Student: The target is a cyanobacterial homolog of XisI, the FdxN element excision controlling factor. Its site combines an acidic stretch, a hydrophobic patch and exposed backbone near the C-terminus, and the binder is a 63-residue miniprotein.

Target sequence: MDRLTSYRNTVQETIKKYYNLTNSQITNAKDTAISERLILDSERDQYLWLRCGWDGKKRVQHIILYLHIQNGKIWVEEDSTDMAIVDDLLAAGIPTTDIILGFHHPNKRALTEFAIT

Starting binder: SSYEFGGFSEEVVEKLVEMYREYLSKGMTRREIRKELRRYLKKNYPEKKNYFSVVYLIVGLRV

Structure prediction before any mutation:
């Protein structure tokens, strides 16, 4: 299995794991004003978990996780989970030099061992 | 500035750096330290939902 295929599988499997863990706590589906949506597009390498709906009168529309793959490297743009997706990517053997922390301002990426681009 | 440190005060950042240095001296791995810093932030700043930026910045610093 080549590196790009391996990265795609790891990203998708990890997001699905987090999604299933979060949604295993939902025991009453008949009052589901909030929905959780997975968009796993391996053709375009865009991997997204959206939460949308209504909490009473409050509109809920949040990106929970957003990753994409460009030039053989994984961009982590958003992680609003209680889980640490970057740590799970590292534990799967993905080196820091292949992970860009998109939530860091570009001027700060050189300060860490993670990739700049 | 505050964007660079996830909106945490300089005092909190200094505390996290002190914790990082202490844990390194005890032989903890960077992964273990990141987990401990996240645990500290979740306990002491529960209103902050995304503190990964500051944790990965501090623990990922080039030495």
């Amino acid at each position: 299995m080549d590196r790009l295929t391996s990265y795609r599988n790891t990203v998708q499997e990890t997001i699905k794991k987090y999604y299933n863990l979060t949604n295993s706590q939902i025991t009453n589906a008949k009052d589901t004003a909030i929905s959780e949506r997975l968009i796993l597009d391996s053709e375009r390498d865009q991997y997204l978990w959206l939460r949308c709906g209504w909490d009473g009168k409050k509109r809920v529309q949040h990106i929970i996780l957003y990753l994409h793959i460009q030039n053989g490297k994984i961009w982590v743009e958003e992680d609003s989970t209680d889980m640490a997706i970057v740590d799970d990517l590292l534990a799967a053997g993905i080196p820091t030099t292949d992970i860009i922390l998109g939530f860091h301002h570009p001027n700060k990426r050189a300060l860490t061992e993670f990739a700049i681009t | 500035s505050s964007y660079e440190f996830g909106g945490f005060s300089e005092e909190v950042v200094e505390k996290l750096v002190e914790m990082y240095r202490e844990y390194l001296s005890k032989g903890m791995t960077r992964r273990e330290i990141r987990k401990e810093l996240r645990r500290y932030l979740k306990k002491n700043y529960p209103e902050k939902k995304n503190y990964f930026s500051v944790v990965y910045l501090i623990v990922g610093l080039r030495v």

How should I read the comparisons?

Tutor: Every structure and every effect on binding is a computed judgment, with nothing measured. Each round mutates the parent, meaning the best binder so far, and is compared with it.

Student: The first round is p.Gly60Ser, in the binder's third helix. Gly60 makes a backbone-to-backbone hydrogen bond with target Glu113. What happens?

Tutor: The predicted effect is negative, and the parent stays. The variant cannot be placed reliably on the target. Glycine probably lets the two backbones approach more closely than even a small side chain allows.

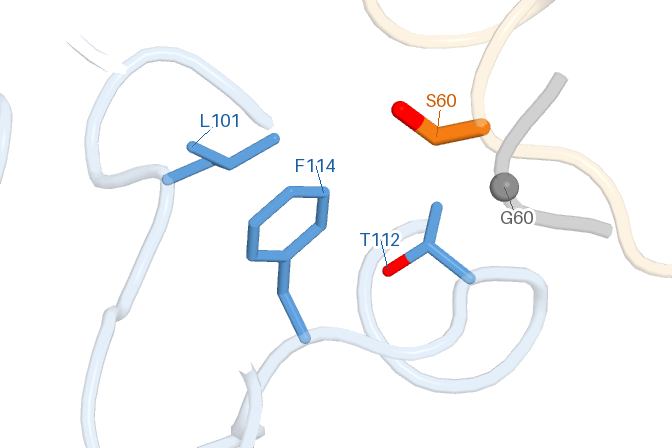
Binder mutation p.Gly60Ser, with the old residue gray, the new one orange, and target Leu101, Thr112 and Phe114 blue. Dashes in these pictures mark polar contacts in a single prediction; only those that persist from model to model count as bonds in the text.

Student: What about p.Tyr3His/p.Tyr56Phe/p.Leu57Ala? Tyr3, in a loop, has no stable partner. In helix 3, Tyr56 lies against target Val86, Asp87, Leu101 and Phe114 and hydrogen-bonds to Asp87, while Leu57 meets target His104 and Leu111.

Tutor: Together they have a negative predicted effect and are dropped. No dependable pose emerges. Losing the Tyr56 hydroxyl or the leucine's bulk could each matter, but this round cannot separate them.

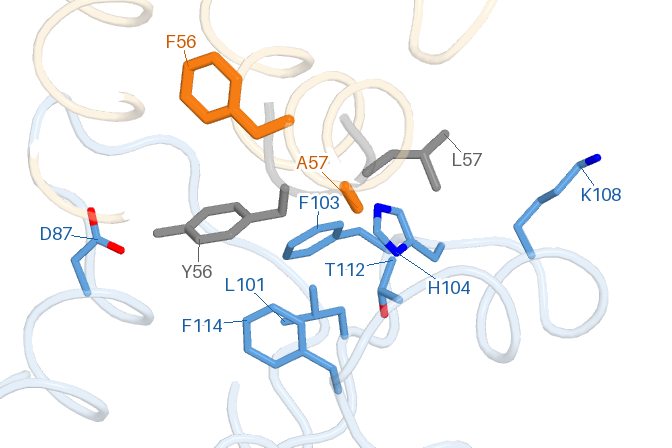
Mutations p.Tyr56Phe/p.Leu57Ala, overlaid on the parent's pose, with target residues including Asp87, Leu101, His104 and Phe114.

Student: Next is p.Arg30Tyr/p.Arg34Asn/p.Tyr56Arg. In helix 2, Arg30 forms a salt bridge with target Glu113 and Arg34 with target Asp87, while Tyr56 covers the hydrophobic patch.

Tutor: The predicted effect is neutral, so the parent is kept. The binder shifts: Tyr30 now covers target Val86, Asp87, Leu90 and Phe114, Arg56 pairs with target Glu78, and Asn34 only grazes the surface. The new tyrosine may be standing in for the old one.

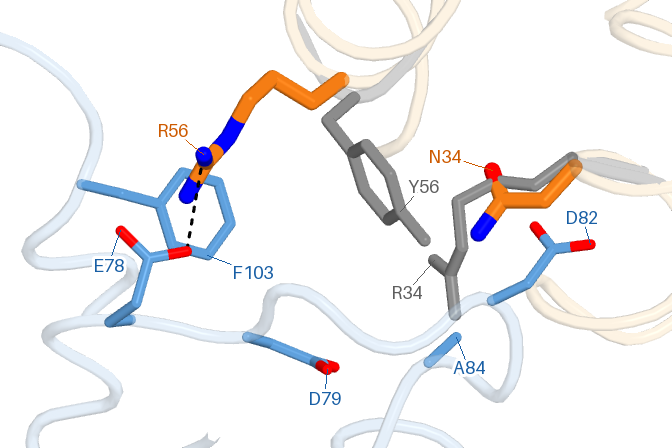
Mutations p.Arg34Asn/p.Tyr56Arg, with the old binder overlaid on the new pose, near target Glu78, Asp82, Ala84 and Phe103.

Student: And p.Arg31Leu? This helix 2 arginine rests against target Asp87.

Tutor: That also comes out neutral in the prediction and is not adopted. Leucine rests against the same aspartate, suggesting that this contact needs no charge here.

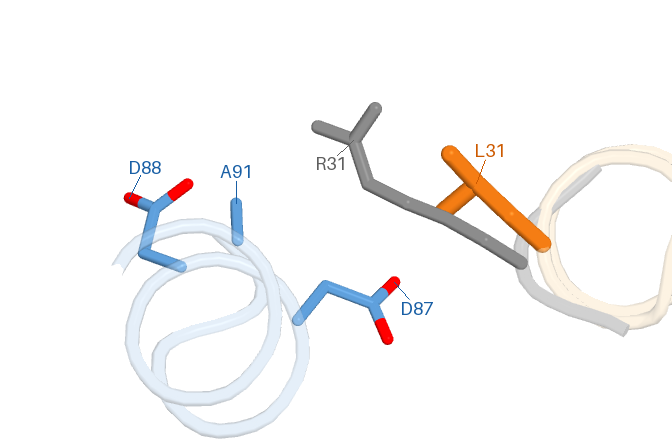
Mutation p.Arg31Leu beside target Asp87, Asp88 and Ala91.

Student: What does p.Tyr3Asp do, given that Tyr3 has no lasting contact with the target?

Tutor: Its predicted effect is neutral, and Tyr3 stays. Aspartate finds no partner either, which probably explains why so different a side chain is tolerated.

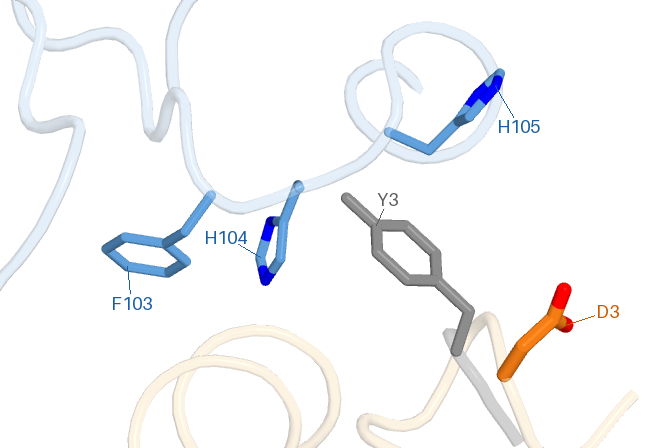
Mutation p.Tyr3Asp with target Phe103, His104 and His105.

Student: Now p.Tyr3Trp/p.Glu4Pro/p.Phe52Gly. Next to the unengaged Tyr3, Glu4 forms a salt bridge with target Lys108. Phe52, in helix 3, sits against target Asp79 and Ala84.

Tutor: The prediction is negative, leaving the parent in place. The variant has no trustworthy pose. Glycine removes a packing ring and may loosen the helix, while proline removes a charge and constrains the loop, but no single mutation can be blamed.

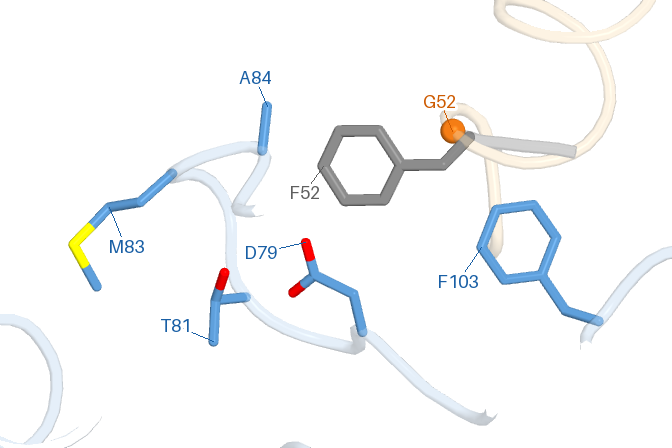
Mutation p.Phe52Gly with target Asp79, Thr81, Ala84 and Phe103.

Student: What if that same ring against target Asp79 and Ala84 changes through p.Phe52Tyr?

Tutor: The predicted effect is positive, and this becomes the parent. Tyr52 keeps the packing and adds hydrogen bonds to the backbone of target Thr81 and Ala84. A ring with a polar tip seems to suit this spot, enough to outweigh the loss of a salt bridge between binder Arg38 and target Asp87.

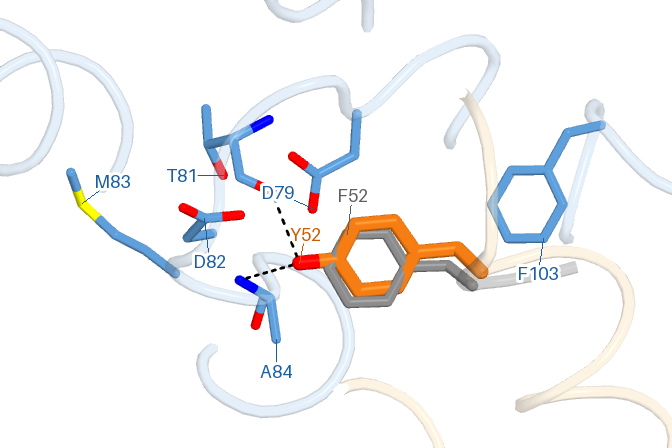
Mutation p.Phe52Tyr with target Asp79, Thr81, Ala84 and Phe103.

Student: Then comes p.Arg30Lys, at the salt bridge with target Glu113.

Tutor: Here the predicted effect is strongly positive, and Lys30 joins Tyr52 in the parent. The salt bridge persists, and neighboring binder Arg31 gains a hydrogen bond to the backbone of target Asp87. Lysine's smaller charged group may let the helix settle better, though the contacts hardly explain so large a change.

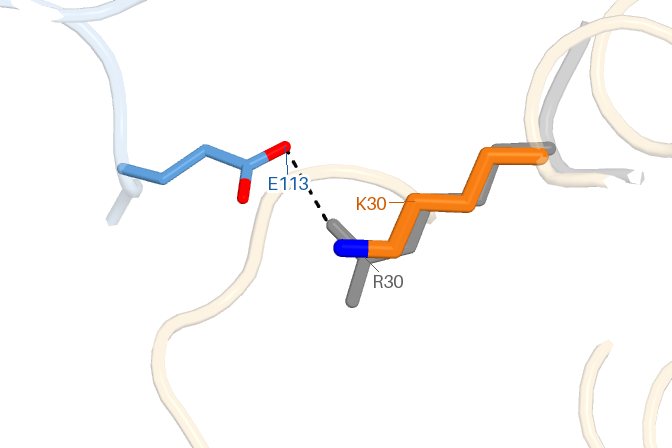
Mutation p.Arg30Lys beside target Glu113.

Student: How about p.Arg38Asn? In this parent, Arg38 in helix 2 only brushes target Asp82 and Ala84.

Tutor: Its predicted effect is strongly negative, so Arg38 remains. Asn38 has no persistent contact, and binder Tyr52 loses its hydrogen bonds to the target backbone, although binder Ser53 gains packing against target Phe103. The long arginine may support the arrangement around Tyr52 despite touching little itself.

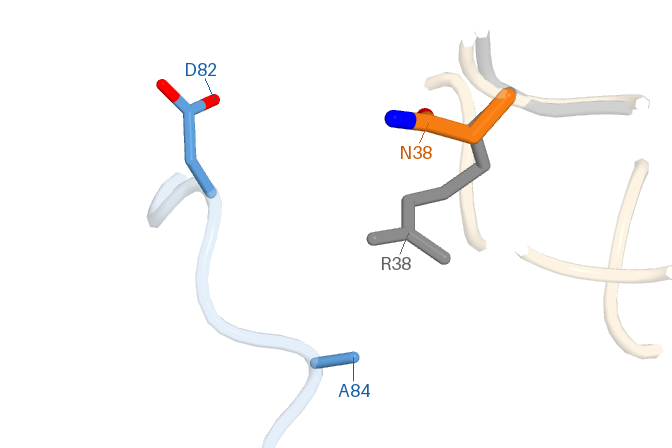
Mutation p.Arg38Asn near target Asp82 and Ala84.

Student: What about p.Tyr56Phe alone? Tyr56 now contacts target Val86, Asp87, Leu101, Phe103 and Phe114, and hydrogen-bonds to both the side chain and backbone of Asp87.

Tutor: A negative effect is predicted, and the tyrosine is retained. Phenylalanine preserves most of the packing but cannot make those hydrogen bonds. The hydroxyl probably ties the ring to the polar rim of the hydrophobic patch.

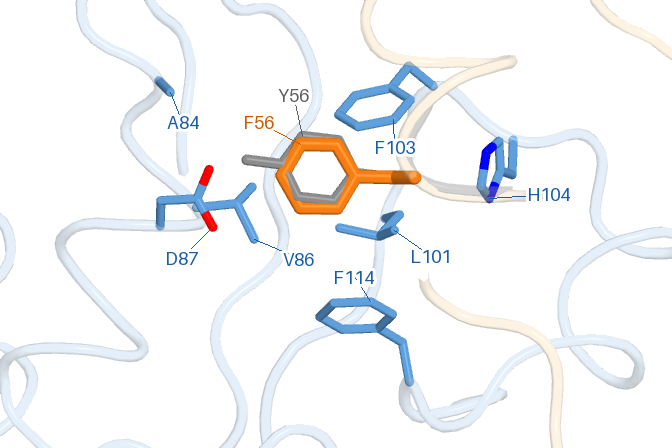
Mutation p.Tyr56Phe among target Val86, Asp87, Leu101, Phe103 and Phe114.

Student: Consider p.Arg31Val/p.Tyr52Phe/p.Leu61Lys. Arg31 now hydrogen-bonds to target Asp87 and pairs with Asp88, Tyr52 bonds to the target backbone at Thr81 and Ala84, and Leu61, in the binder's tail, leans on target Leu111.

Tutor: The combination is predicted to be negative and is set aside. Val31 and Phe52 still pack but lose the polar bonds, and Lys61 only skims the target. Reversing the favorable change at position 52 probably contributes, though the other mutations may too.

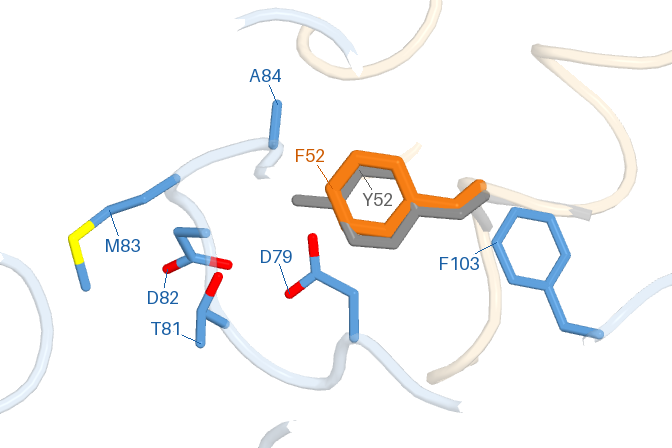
Mutation p.Tyr52Phe with target Asp79, Thr81, Ala84 and Phe103.

Student: And p.Phe5Leu/p.Arg38Gly/p.Arg62Asp? Loop residue Phe5 lightly touches target Lys108, as Arg38 does target Asp82 and Ala84. Arg62, in the tail, lies along target Leu111 to Glu113 and hydrogen-bonds to the backbone of Ala110, Leu111 and Thr112.

Tutor: The predicted effect is strongly negative, and none is kept. All three new residues lack stable target contacts. The pose moves, breaking the salt bridges from binder Lys30 to target Glu113 and binder Lys42 to target Asp82. Removing two arginines and adding an acid plausibly suits this acidic surface poorly.

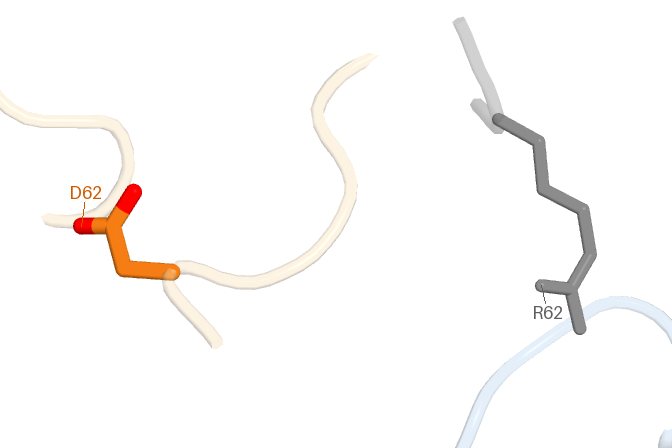
Mutation p.Arg62Asp, with the old binder overlaid on the new pose and no target residue near enough to draw.

Student: Next, p.Lys42Tyr/p.Leu57Tyr/p.Arg62Tyr. Lys42, in helix 2, pairs with target Asp82, Leu57 contacts target His104 and Leu111, and Arg62 holds the target's C-terminal backbone.

Tutor: The prediction is strongly negative, so the parent stands. No convincing placement is found. A lost salt bridge, crowding at position 57 or lost tail hydrogen bonds could each contribute.

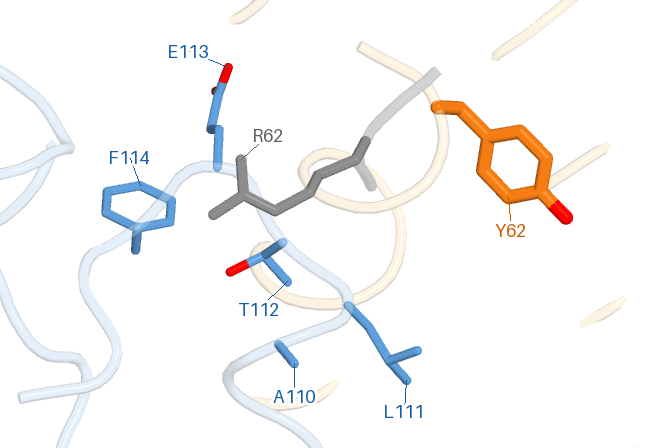
Mutation p.Arg62Tyr from the triple variant, overlaid on the parent's pose, with target Ala110 through Phe114.

Student: What does p.Arg62Tyr do by itself, where arginine runs along target Ala110 to Glu113?

Tutor: Alone it has a strongly negative predicted effect, and Arg62 stays. The pose is again uncertain, so this mutation could account for the previous round, without clearing its companions. Arginine's flexible reach and multiple hydrogen-bond donors probably suit exposed backbone carbonyls in a way tyrosine cannot match.

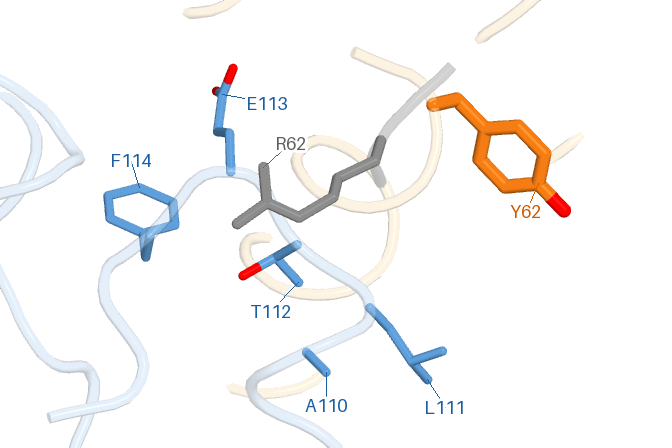
The single mutation p.Arg62Tyr, overlaid on the parent's pose, with target Ala110 through Phe114.

Student: How does p.Gly6Asn/p.Leu57Tyr/p.Gly60Thr fare? Loop residue Gly6 has no regular partner, Leu57 touches target His104 and Leu111, and Gly60 bonds to the backbone of target Glu113.

Tutor: The effect is predicted to be strongly negative, and the parent is unchanged. There is no reliable pose to inspect. Thr60 is a reasonable suspect, since the smaller serine is already unfavorable there, but neither Asn6 nor Tyr57 is tested alone.

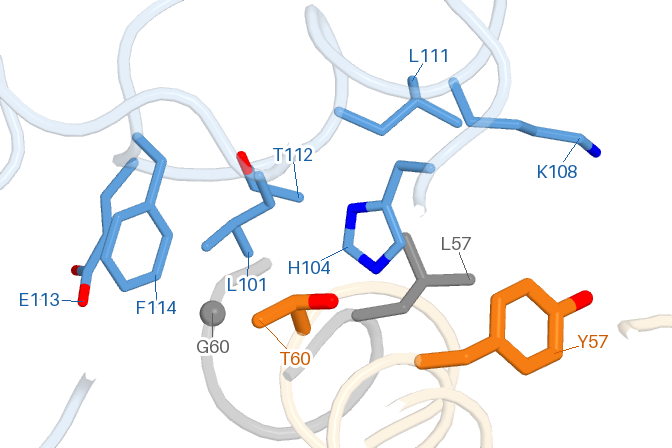
Mutations p.Leu57Tyr/p.Gly60Thr, with target residues including His104, Leu111, Glu113 and Phe114.

Student: What about the charge reversal p.Glu4Arg? In this parent, Glu4 hydrogen-bonds through its backbone to target Lys108.

Tutor: It is neutral in the prediction, so Glu4 remains. Arginine makes the same backbone bond, which presumably depends little on the side chain.

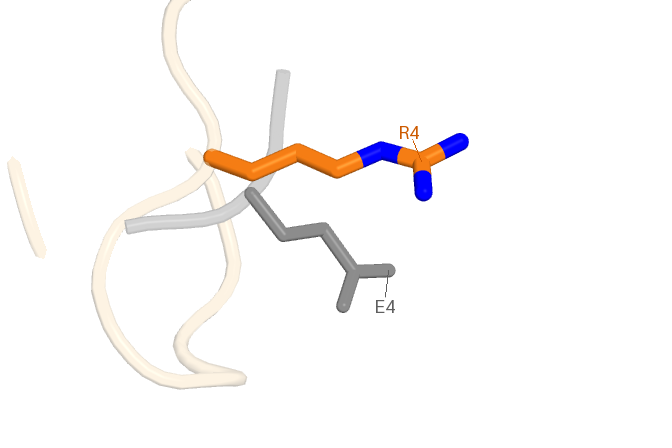
Mutation p.Glu4Arg, with no target residue near enough to draw.

Student: And p.Leu61Met, where leucine leans on target Leu111?

Tutor: The predicted effect is neutral, and the parent keeps leucine. Methionine makes the same contact, so either hydrophobic side chain appears adequate.

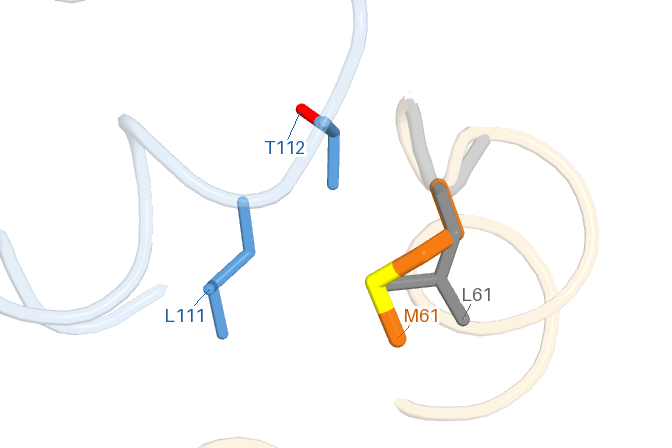
Mutation p.Leu61Met beside target Leu111 and Thr112.

Student: What happens with p.Arg34Lys? Arg34, in helix 2, forms a salt bridge with target Asp87.

Tutor: A strongly negative effect is predicted, and Arg34 is retained. The variant cannot be positioned with any confidence. Lysine keeps the charge, so arginine's longer reach or its ability to form paired hydrogen bonds with a carboxylate probably matters here, although the same swap is favored at position 30.

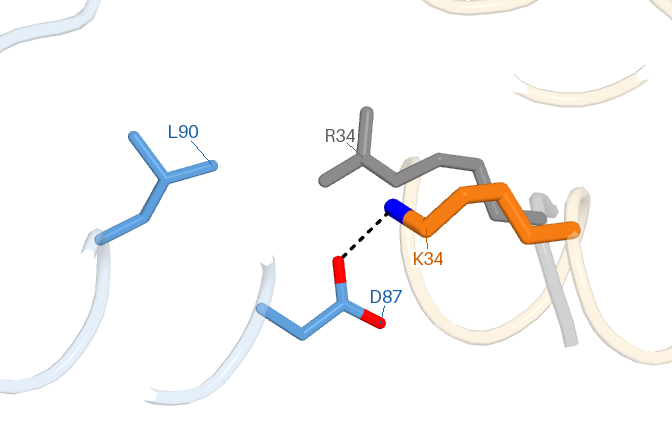
Mutation p.Arg34Lys beside target Asp87 and Leu90.

Student: Now p.Tyr3Phe/p.Tyr52Trp/p.Leu57Phe. Tyr3 is unengaged. Tyr52 sits against target Asp79, Ala84 and Phe103 and bonds to the backbone of Thr81 and Ala84, while Leu57 contacts target His104 and Leu111.

Tutor: This set has a positive predicted effect and becomes the parent. Trp52 still packs against target Asp79 and Ala84 and bonds to Thr81, Phe57 extends its position's contacts to target Thr112, and Phe3 grazes target Lys108. Binder Phe5 also settles against target His104 and Lys108, and binder Arg38 bonds to the target's Thr81 backbone. Larger rings may fill the interface better, but the credit belongs to the set.

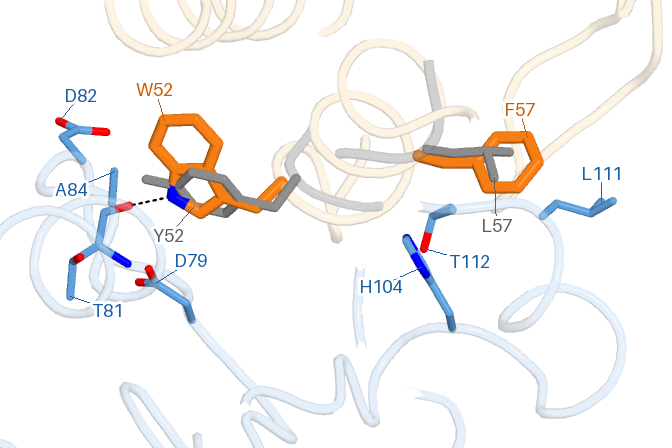
Mutations p.Tyr52Trp/p.Leu57Phe, with target residues including Asp79, Thr81, Ala84, His104, Leu111 and Thr112.

Student: Which design comes out best overall?

Tutor: That last parent, which carries p.Tyr3Phe/p.Arg30Lys/p.Phe52Trp/p.Leu57Phe relative to the starting binder. Their combined predicted effect is strongly positive, and the interface is modelled with confidence.

Final binder: SSFEFGGFSEEVVEKLVEMYREYLSKGMTKREIRKELRRYLKKNYPEKKNYWSVVYFIVGLRV

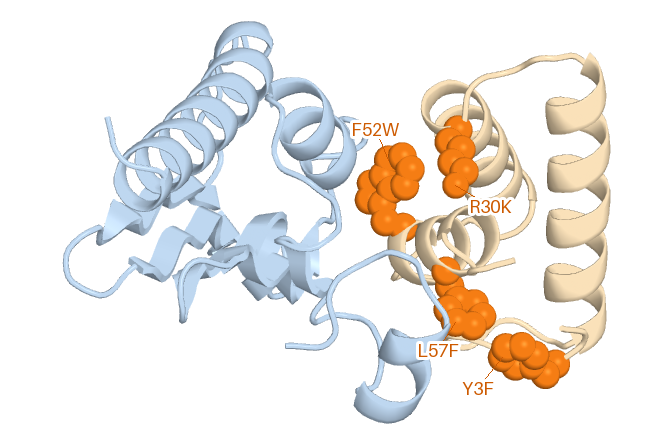
The whole final complex, with the target pale blue, the binder pale orange and the side chains that differ from the start as orange spheres.

Student: So what does this target want from a binder?

Tutor: The predictions favor basic residues along helix 2, facing the target's acids: Lys30 for Glu113, Arg34 for Asp87, and Arg38 and Lys42 for Asp82. Charge alone seems insufficient, since lysine is preferred at 30 and arginine at 34.

On helix 3 they favor aromatic rings. Position 52 does best with one that can donate a hydrogen bond to the target backbone, and Tyr56 covers the hydrophobic patch while bonding to target Asp87. Trp52 and Phe57 belong to the best design, though they are supported only as part of a set. Gly60 and Arg62 hold the target's C-terminal backbone, with leucine or methionine between them, while binder positions 3 and 4 tolerate a change of charge.

The predictions argue against adding a side chain at 60, shortening Arg38, removing the hydrogen-bonding group from the ring at 52 or 56, and replacing Arg34 with lysine or Arg62 with tyrosine.